Engineer: How does a small protein grip a site where an exposed strand edge needs hydrogen bonds and greasy side chains lie among charged ones? The target is dUTP diphosphatase: MNKFRFIKVREVVSPNRANPNDAGLDFYVPTNLYPEDIHDKNEFDSNGYILDMPFNENFVRHISLKPGHRILIPSGIKGLIEPPASMLMAANKSGIATKKGLIFTAEIVDSPYVGEIHIGVYNTSQEIQVIEAGQKLVQFIHVPIYITEPEEIQQEEFYTESQMWGTRQDKGFGSSGN

The starting minibinder is: SEDDVGLTPEELAQIERLAREAQEQFERGEDVNLDLEYTPANLKKQLKKLRRELERVHEKFPGFTGWVKLVVGPKKN

Here is the predicted structure of the unmutated complex.
């Protein structure tokens, strides 16, 4: 069964689909991010963004991401990805975030991962781009995968087998059976 | 006194200037916007101190409010 079960560990809109047949789940920016929740994850590029907030509140309202910089944003979501031979893959949202020239850099969530999902965002534009608390940011597509065992073979075996590899006359020709 | 622990004289001086600037902006009828230049290691302490100073301004001026931008300052040498 293909299923994504989740909990919220921050104040955040639950992942959802706007339309039943949308490929991925929309993920949102939490509304209760302390400045340190962002800085602690972004120590290597801490001058690439500006955090903005009402000074009578505890939480970041706006993240201004400078041109050519990237940022990791906590999603507030922990998940259980089923089946084991599947993953979540980050995809560009053609809506708001894509129009700003933002692309997403944390592309794979493996099924064994049960930690907080983080959203990697890169600003490809020539302008500061603003990410707002509570906005839709990215979609994750639940993707089936083959978890294959790699097998190194001898070169002779490879070239013997590859001579017939491109033929599609039938799927059952015994040269490539078990 | 606890609020001052671990803040440099430069950090304390900035916070005092920001609180004064905020009051002046408010008295001029402007939207209050502050730029806090910070080091990541001291951000929490700097914000706590700034909020206490801004609370003192709020006590004088009901309706005082505004925004702060957190800007990473020059890193240590």
């Amino acid at each position: 069964m293909n299923k994504f079960r989740f909990i919220k560990v921050r104040e955040v809109v639950s992942p959802n689909r706007a339309n039943p047949n949308d490929a991925g789940l929309d993920f949102y920016v939490p509304t209760n991010l302390y400045p340190e929740d962002i800085h602690d994850k972004n120590e290597f590029d801490s001058n690439g963004y500006i955090l903005d907030m009402p000074f009578n509140e505890n939480f970041v309202r706006h993240i201004s991401l400078k041109p050519g910089h990237r940022i990791l944003i906590p999603s507030g979501i922990k998940g259980l990805i089923e089946p084991p031979a599947s993953m979540l893959m980050a995809a560009n949202k053609s809506g708001i975030a894509t129009k700003k020239g933002l692309i997403f850099t944390a592309e794979i969530v493996d099924s064994p991962y049960v930690g907080e999902i983080h959203i990697g965002v890169y600003n490809t534009s020539q302008e500061i781009q603003v990410i707002e608390a509570g906005q839709k940011l990215v979609q994750f597509i639940h993707v089936p995968i083959y978890i294959t065992e790699p097998e190194e073979i001898q070169q002779e075996e490879f070239y013997t087998e590859s001579q017939m590899w491109g033929t599609r006359q039938d799927k059952g020709f015994g040269s490539s059976g078990n | 006194s606890e609020d001052d622990v671990g803040l440099t004289p430069e950090e304390l001086a900035q916070i005092e200037r920001l609180a004064r600037e905020a009051q002046e902006q408010f008295e001029r009828g402007e939207d209050v916007n502050l730029d806090l230049e910070y080091t990541p290691a001291n951000l929490k302490k700097q914000l706590k101190k700034l909020r206490r100073e801004l609370e003192r301004v709020h006590e004088k001026f009901p309706g005082f409010t505004g925004w702060v931008k957190l800007v990473v300052g020059p890193k240590k040498n």

Analyst: Every structure and outcome here is computed, with nothing measured experimentally. The binder's second strand pairs with the backbone of target L51 and M53, while binder V32, L54, F64 and V68 gather around target F55.

Engineer: What does K44→H + W67→V do?

Analyst: It ranks worse. On the binder's second helix, H44 gains a hydrogen bond to target E36. On its second strand, however, W67 covers target D52, M53, P54, R61 and H62, whereas valine only grazes that patch. The lost coverage probably outweighs the new bond.

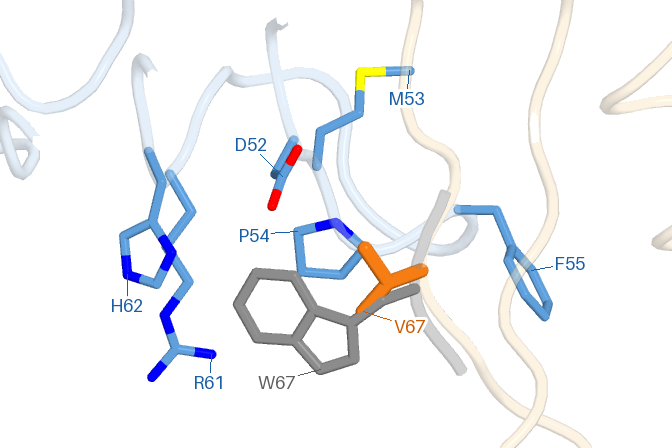
W67→V near target D52, P54 and R61, with the old side chain gray, the new one orange and target residues blue. Dashes in these pictures mark polar contacts in a single prediction; the text follows the consensus of the predictions, so the two can differ.

Engineer: And G66→Y + W67→L?

Analyst: That ranks far worse, with no reliable placement. Binder G66, in the loop before the strand, shares a backbone hydrogen bond with target F55. Tyrosine may restrict that loop, while leucine offers less surface than tryptophan.

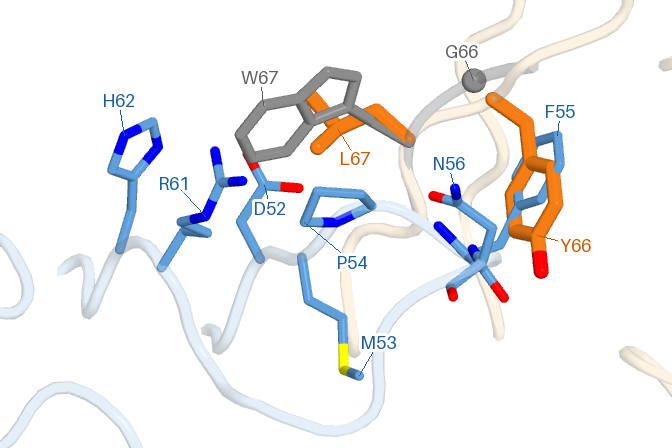
G66→Y + W67→L near target P54, F55 and R61.

Engineer: What about K69→M + V71→L?

Analyst: It is predicted to be very harmful, leaving the binding geometry uncertain. Methionine cannot keep the salt bridge from binder K69 to target D52. Binder V71 only brushes target I50, but its replacement may contribute too.

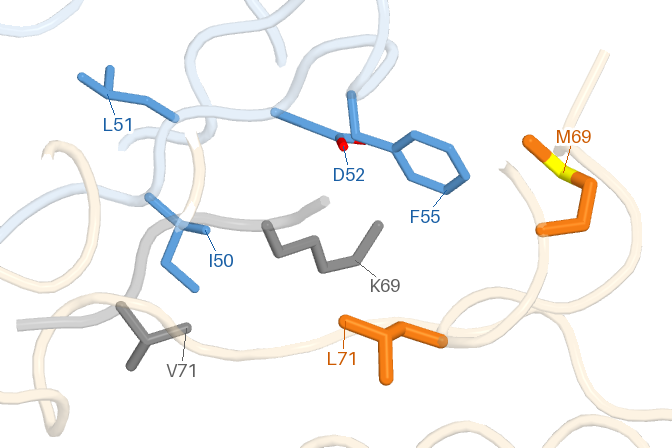
K69→M + V71→L beside target I50 and D52.

Engineer: How does P40→L + L70→I fare?

Analyst: It ranks much worse, and its contacts are unresolved. Binder L70 lies against target P35 and L51, and isoleucine, branching nearer the backbone, may fit poorly. Binder P40 hardly reaches target S46, but could be shaping its own loop.

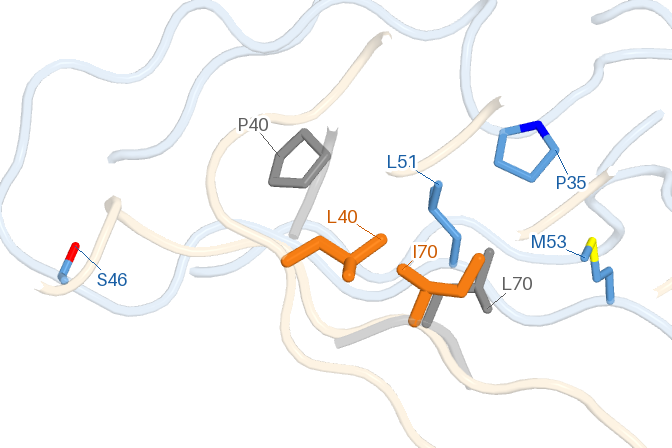
P40→L + L70→I with target P35, S46 and L51.

Engineer: And V68→T + K69→D?

Analyst: This step is predicted to impair binding severely. No dependable arrangement emerges, but threonine would bring a hydroxyl against target F55, and aspartate could turn attraction to target D52 into repulsion.

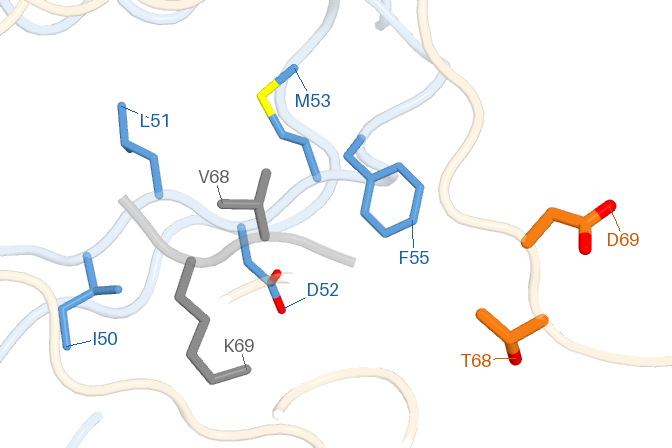
V68→T + K69→D near target D52 and F55.

Engineer: What happens with L43→S + V68→H?

Analyst: The modelled interaction gets much weaker. Serine gives up the second helix's packing against target P35 and H39. Binder H68 keeps the backbone bond to target M53, but the binder shifts, gaining contacts with target Y34 and E36 while its V32 and L54 leave target F55.

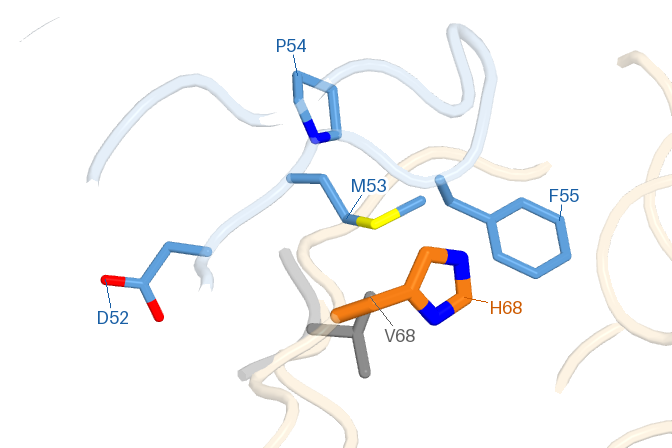
V68→H beside target M53 and F55.

Engineer: What of W67→F + V72→N?

Analyst: It ranks far worse and cannot be placed with confidence. Phenylalanine shrinks the binder's broad ring, and asparagine puts a polar group where valine meets target S46 and N47. Either could be responsible.

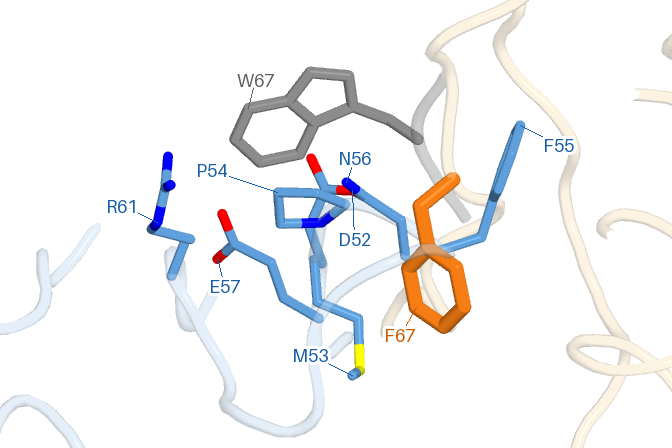
W67→F near target D52, P54 and R61.

Engineer: And W67→H + V68→I?

Analyst: The pair is predicted to be harmless, though the start remains the incumbent. Histidine loses target R61 and H62 but hydrogen-bonds to target D52, perhaps compensating. Isoleucine preserves valine's backbone bond and its contact with target F55.

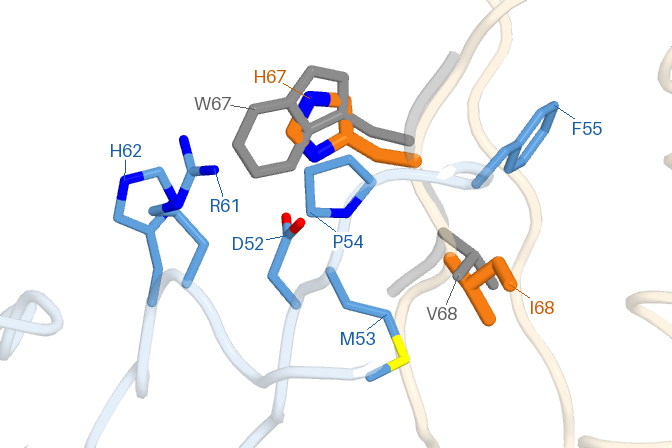
W67→H + V68→I with target D52, M53 and F55.

Engineer: How about R51→L + F64→Y?

Analyst: Predicted binding suffers greatly, with no trustworthy pose. From the second helix, binder R51 hydrogen-bonds to target N58 and the backbone of target F55 and E57, which leucine's side chain cannot do. Tyrosine also adds a hydroxyl to a loop ring touching target F55.

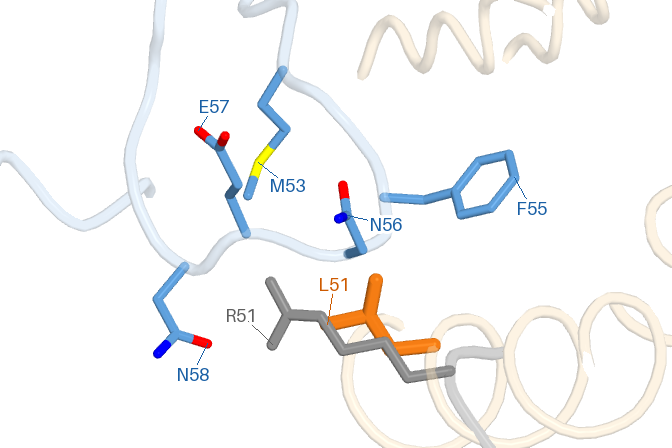
R51→L near target F55, E57 and N58.

Engineer: What does V68→M + K69→R give?

Analyst: It ranks better and becomes the incumbent. Binder M68 keeps the backbone bond and the contact with target F55, and now also packs against target M53. Binder R69 touches target I50 but lacks lysine's salt bridge in this model. Methionine's reach is a plausible explanation, though neither replacement is tested alone.

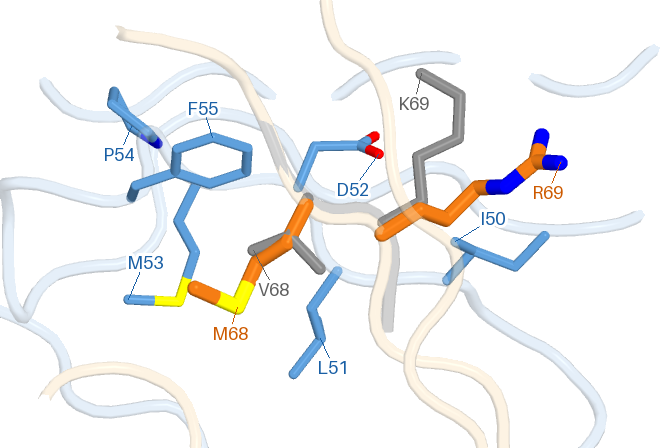
V68→M + K69→R with target I50, M53 and F55.

Engineer: And W67→Y + V72→S?

Analyst: That ranks far worse than the new incumbent. Serine adds hydrogen bonds to target S46 and N47, but tyrosine loses target R61 and H62. The histidine variant loses those too without penalty, so these contacts do not fully explain the drop.

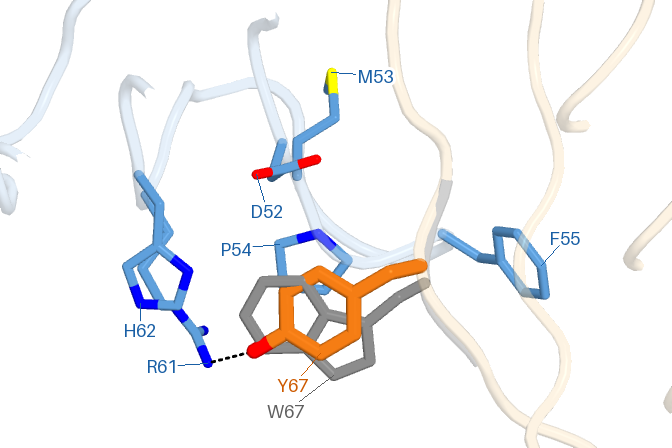
W67→Y near target P54, R61 and H62.

Engineer: What about L34→W + P40→Y?

Analyst: It is predicted to be strongly harmful, with no settled placement. In the incumbent, L34 on the first strand meets target F55, and P40 meets target H39. Bulky rings may crowd either spot.

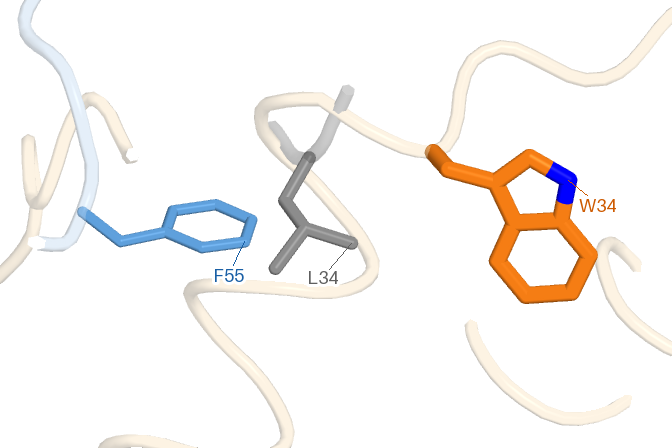
L34→W beside target F55.

Engineer: How does D35→T + G73→E fare?

Analyst: The modelled interaction gets much stronger, and both replacements join the incumbent. Glycine has no stable contact, whereas binder E73, on the second strand, forms a salt bridge with target K66. Binder R51 gains packing against target E36 and binder H58 against target F55, while binder L70 loses its packing with target L51. The charge pair probably helps. Neither residue at binder position 35 holds a target contact, but an indirect effect is possible.

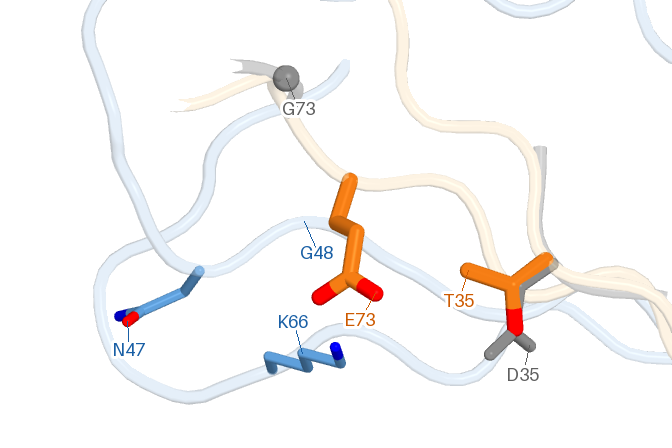
D35→T + G73→E with target N47, G48 and K66.

Engineer: And F64→Y + V72→I?

Analyst: The ranking barely moves, so the incumbent stays. Tyrosine still rests against target F55. Isoleucine keeps valine's backbone bond and packing with target Y49 and also reaches target L51. This tolerance suggests R51→L drives the earlier loss, though the background differs.

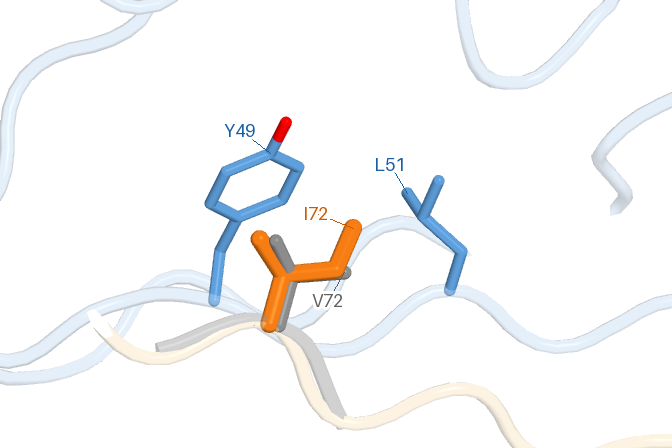
V72→I beside target Y49 and L51.

Engineer: What happens with V57→L + L70→V?

Analyst: It is predicted to be harmless, but is not carried forward. On the second helix, binder L57 gains contact with target F55 as binder L54 loses it, perhaps an even trade. Binder V70 retains the backbone bond to target L51, so branching alone seems not to explain the earlier L70→I result.

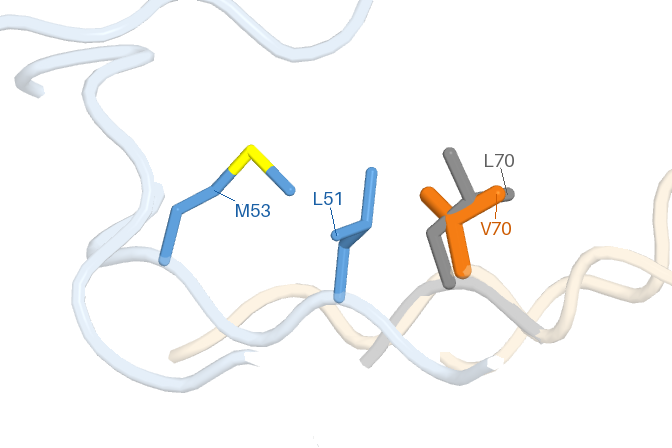
L70→V near target L51 and M53.

Engineer: What of M68→R + V71→M?

Analyst: It ranks much worse. Arginine still touches target F55 but loses both the backbone bond and the packing with target M53, while binder position 71 keeps touching target I50. A charge in this greasy spot probably disrupts the strand pairing.

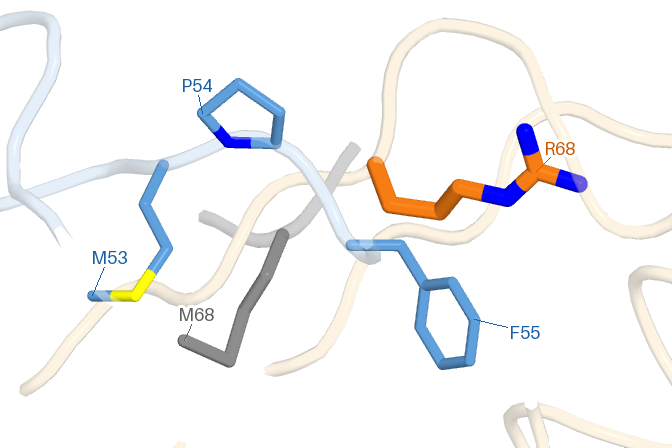
M68→R beside target M53 and F55.

Engineer: And P40→N + L70→R?

Analyst: This step is predicted to impair binding sharply, and the pose is uncertain. Arginine may disturb the pairing with target L51. Binder P40 only skims target E43, but every variant replacing it fares badly, always alongside another change, so loop stiffness may matter.

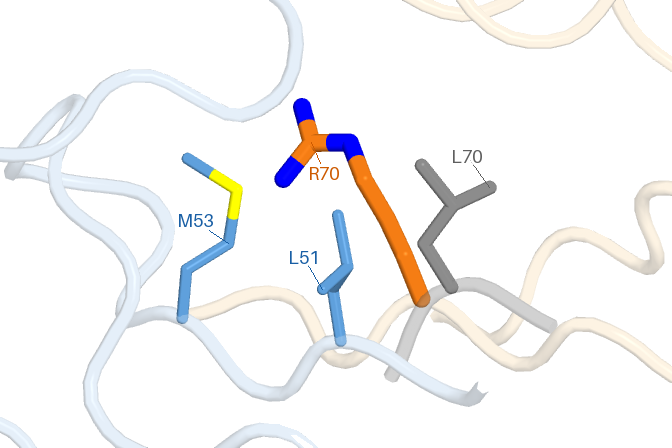
L70→R near target L51 and M53.

Engineer: Which design ranks best overall?

Analyst: The one carrying D35→T + V68→M + K69→R + G73→E, which ranks far better than the start. Its interface is confidently predicted, and here binder R69 does form the salt bridge with target D52. Its sequence is: SEDDVGLTPEELAQIERLAREAQEQFERGEDVNLTLEYTPANLKKQLKKLRRELERVHEKFPGFTGWMRLVVEPKKN

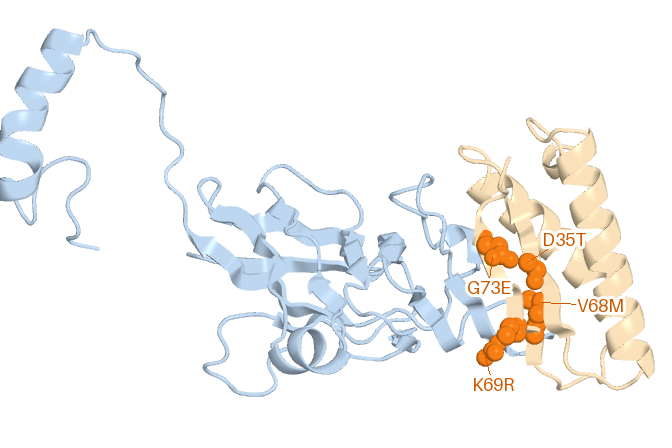
The whole final complex, with the target pale blue, the binder pale orange and side chains that differ from the start as orange spheres.

Engineer: So what does this target want from a binder?

Analyst: The predictions favor backbone pairing from binder positions 66, 68, 70 and 72 to target F55, M53, L51 and Y49. They favor keeping glycine at 66, with methionine at 68 and modest aliphatic side chains at 70 and 72. Binder W67 supplies broad coverage, though histidine is tolerated alongside I68, and binder V32, L54 and F64 form a nonpolar rim around target F55. Complementary charges flank this core, with binder R51 facing target E36, binder R69 facing target D52 and binder E73 facing target K66.

They disfavor variants with polar or charged residues at binder position 68, aliphatic ones at 67, arginine at 70, no positive charge at 51 or 69, or no proline at 40. Because the replacements come in pairs, each single-position preference remains an inference.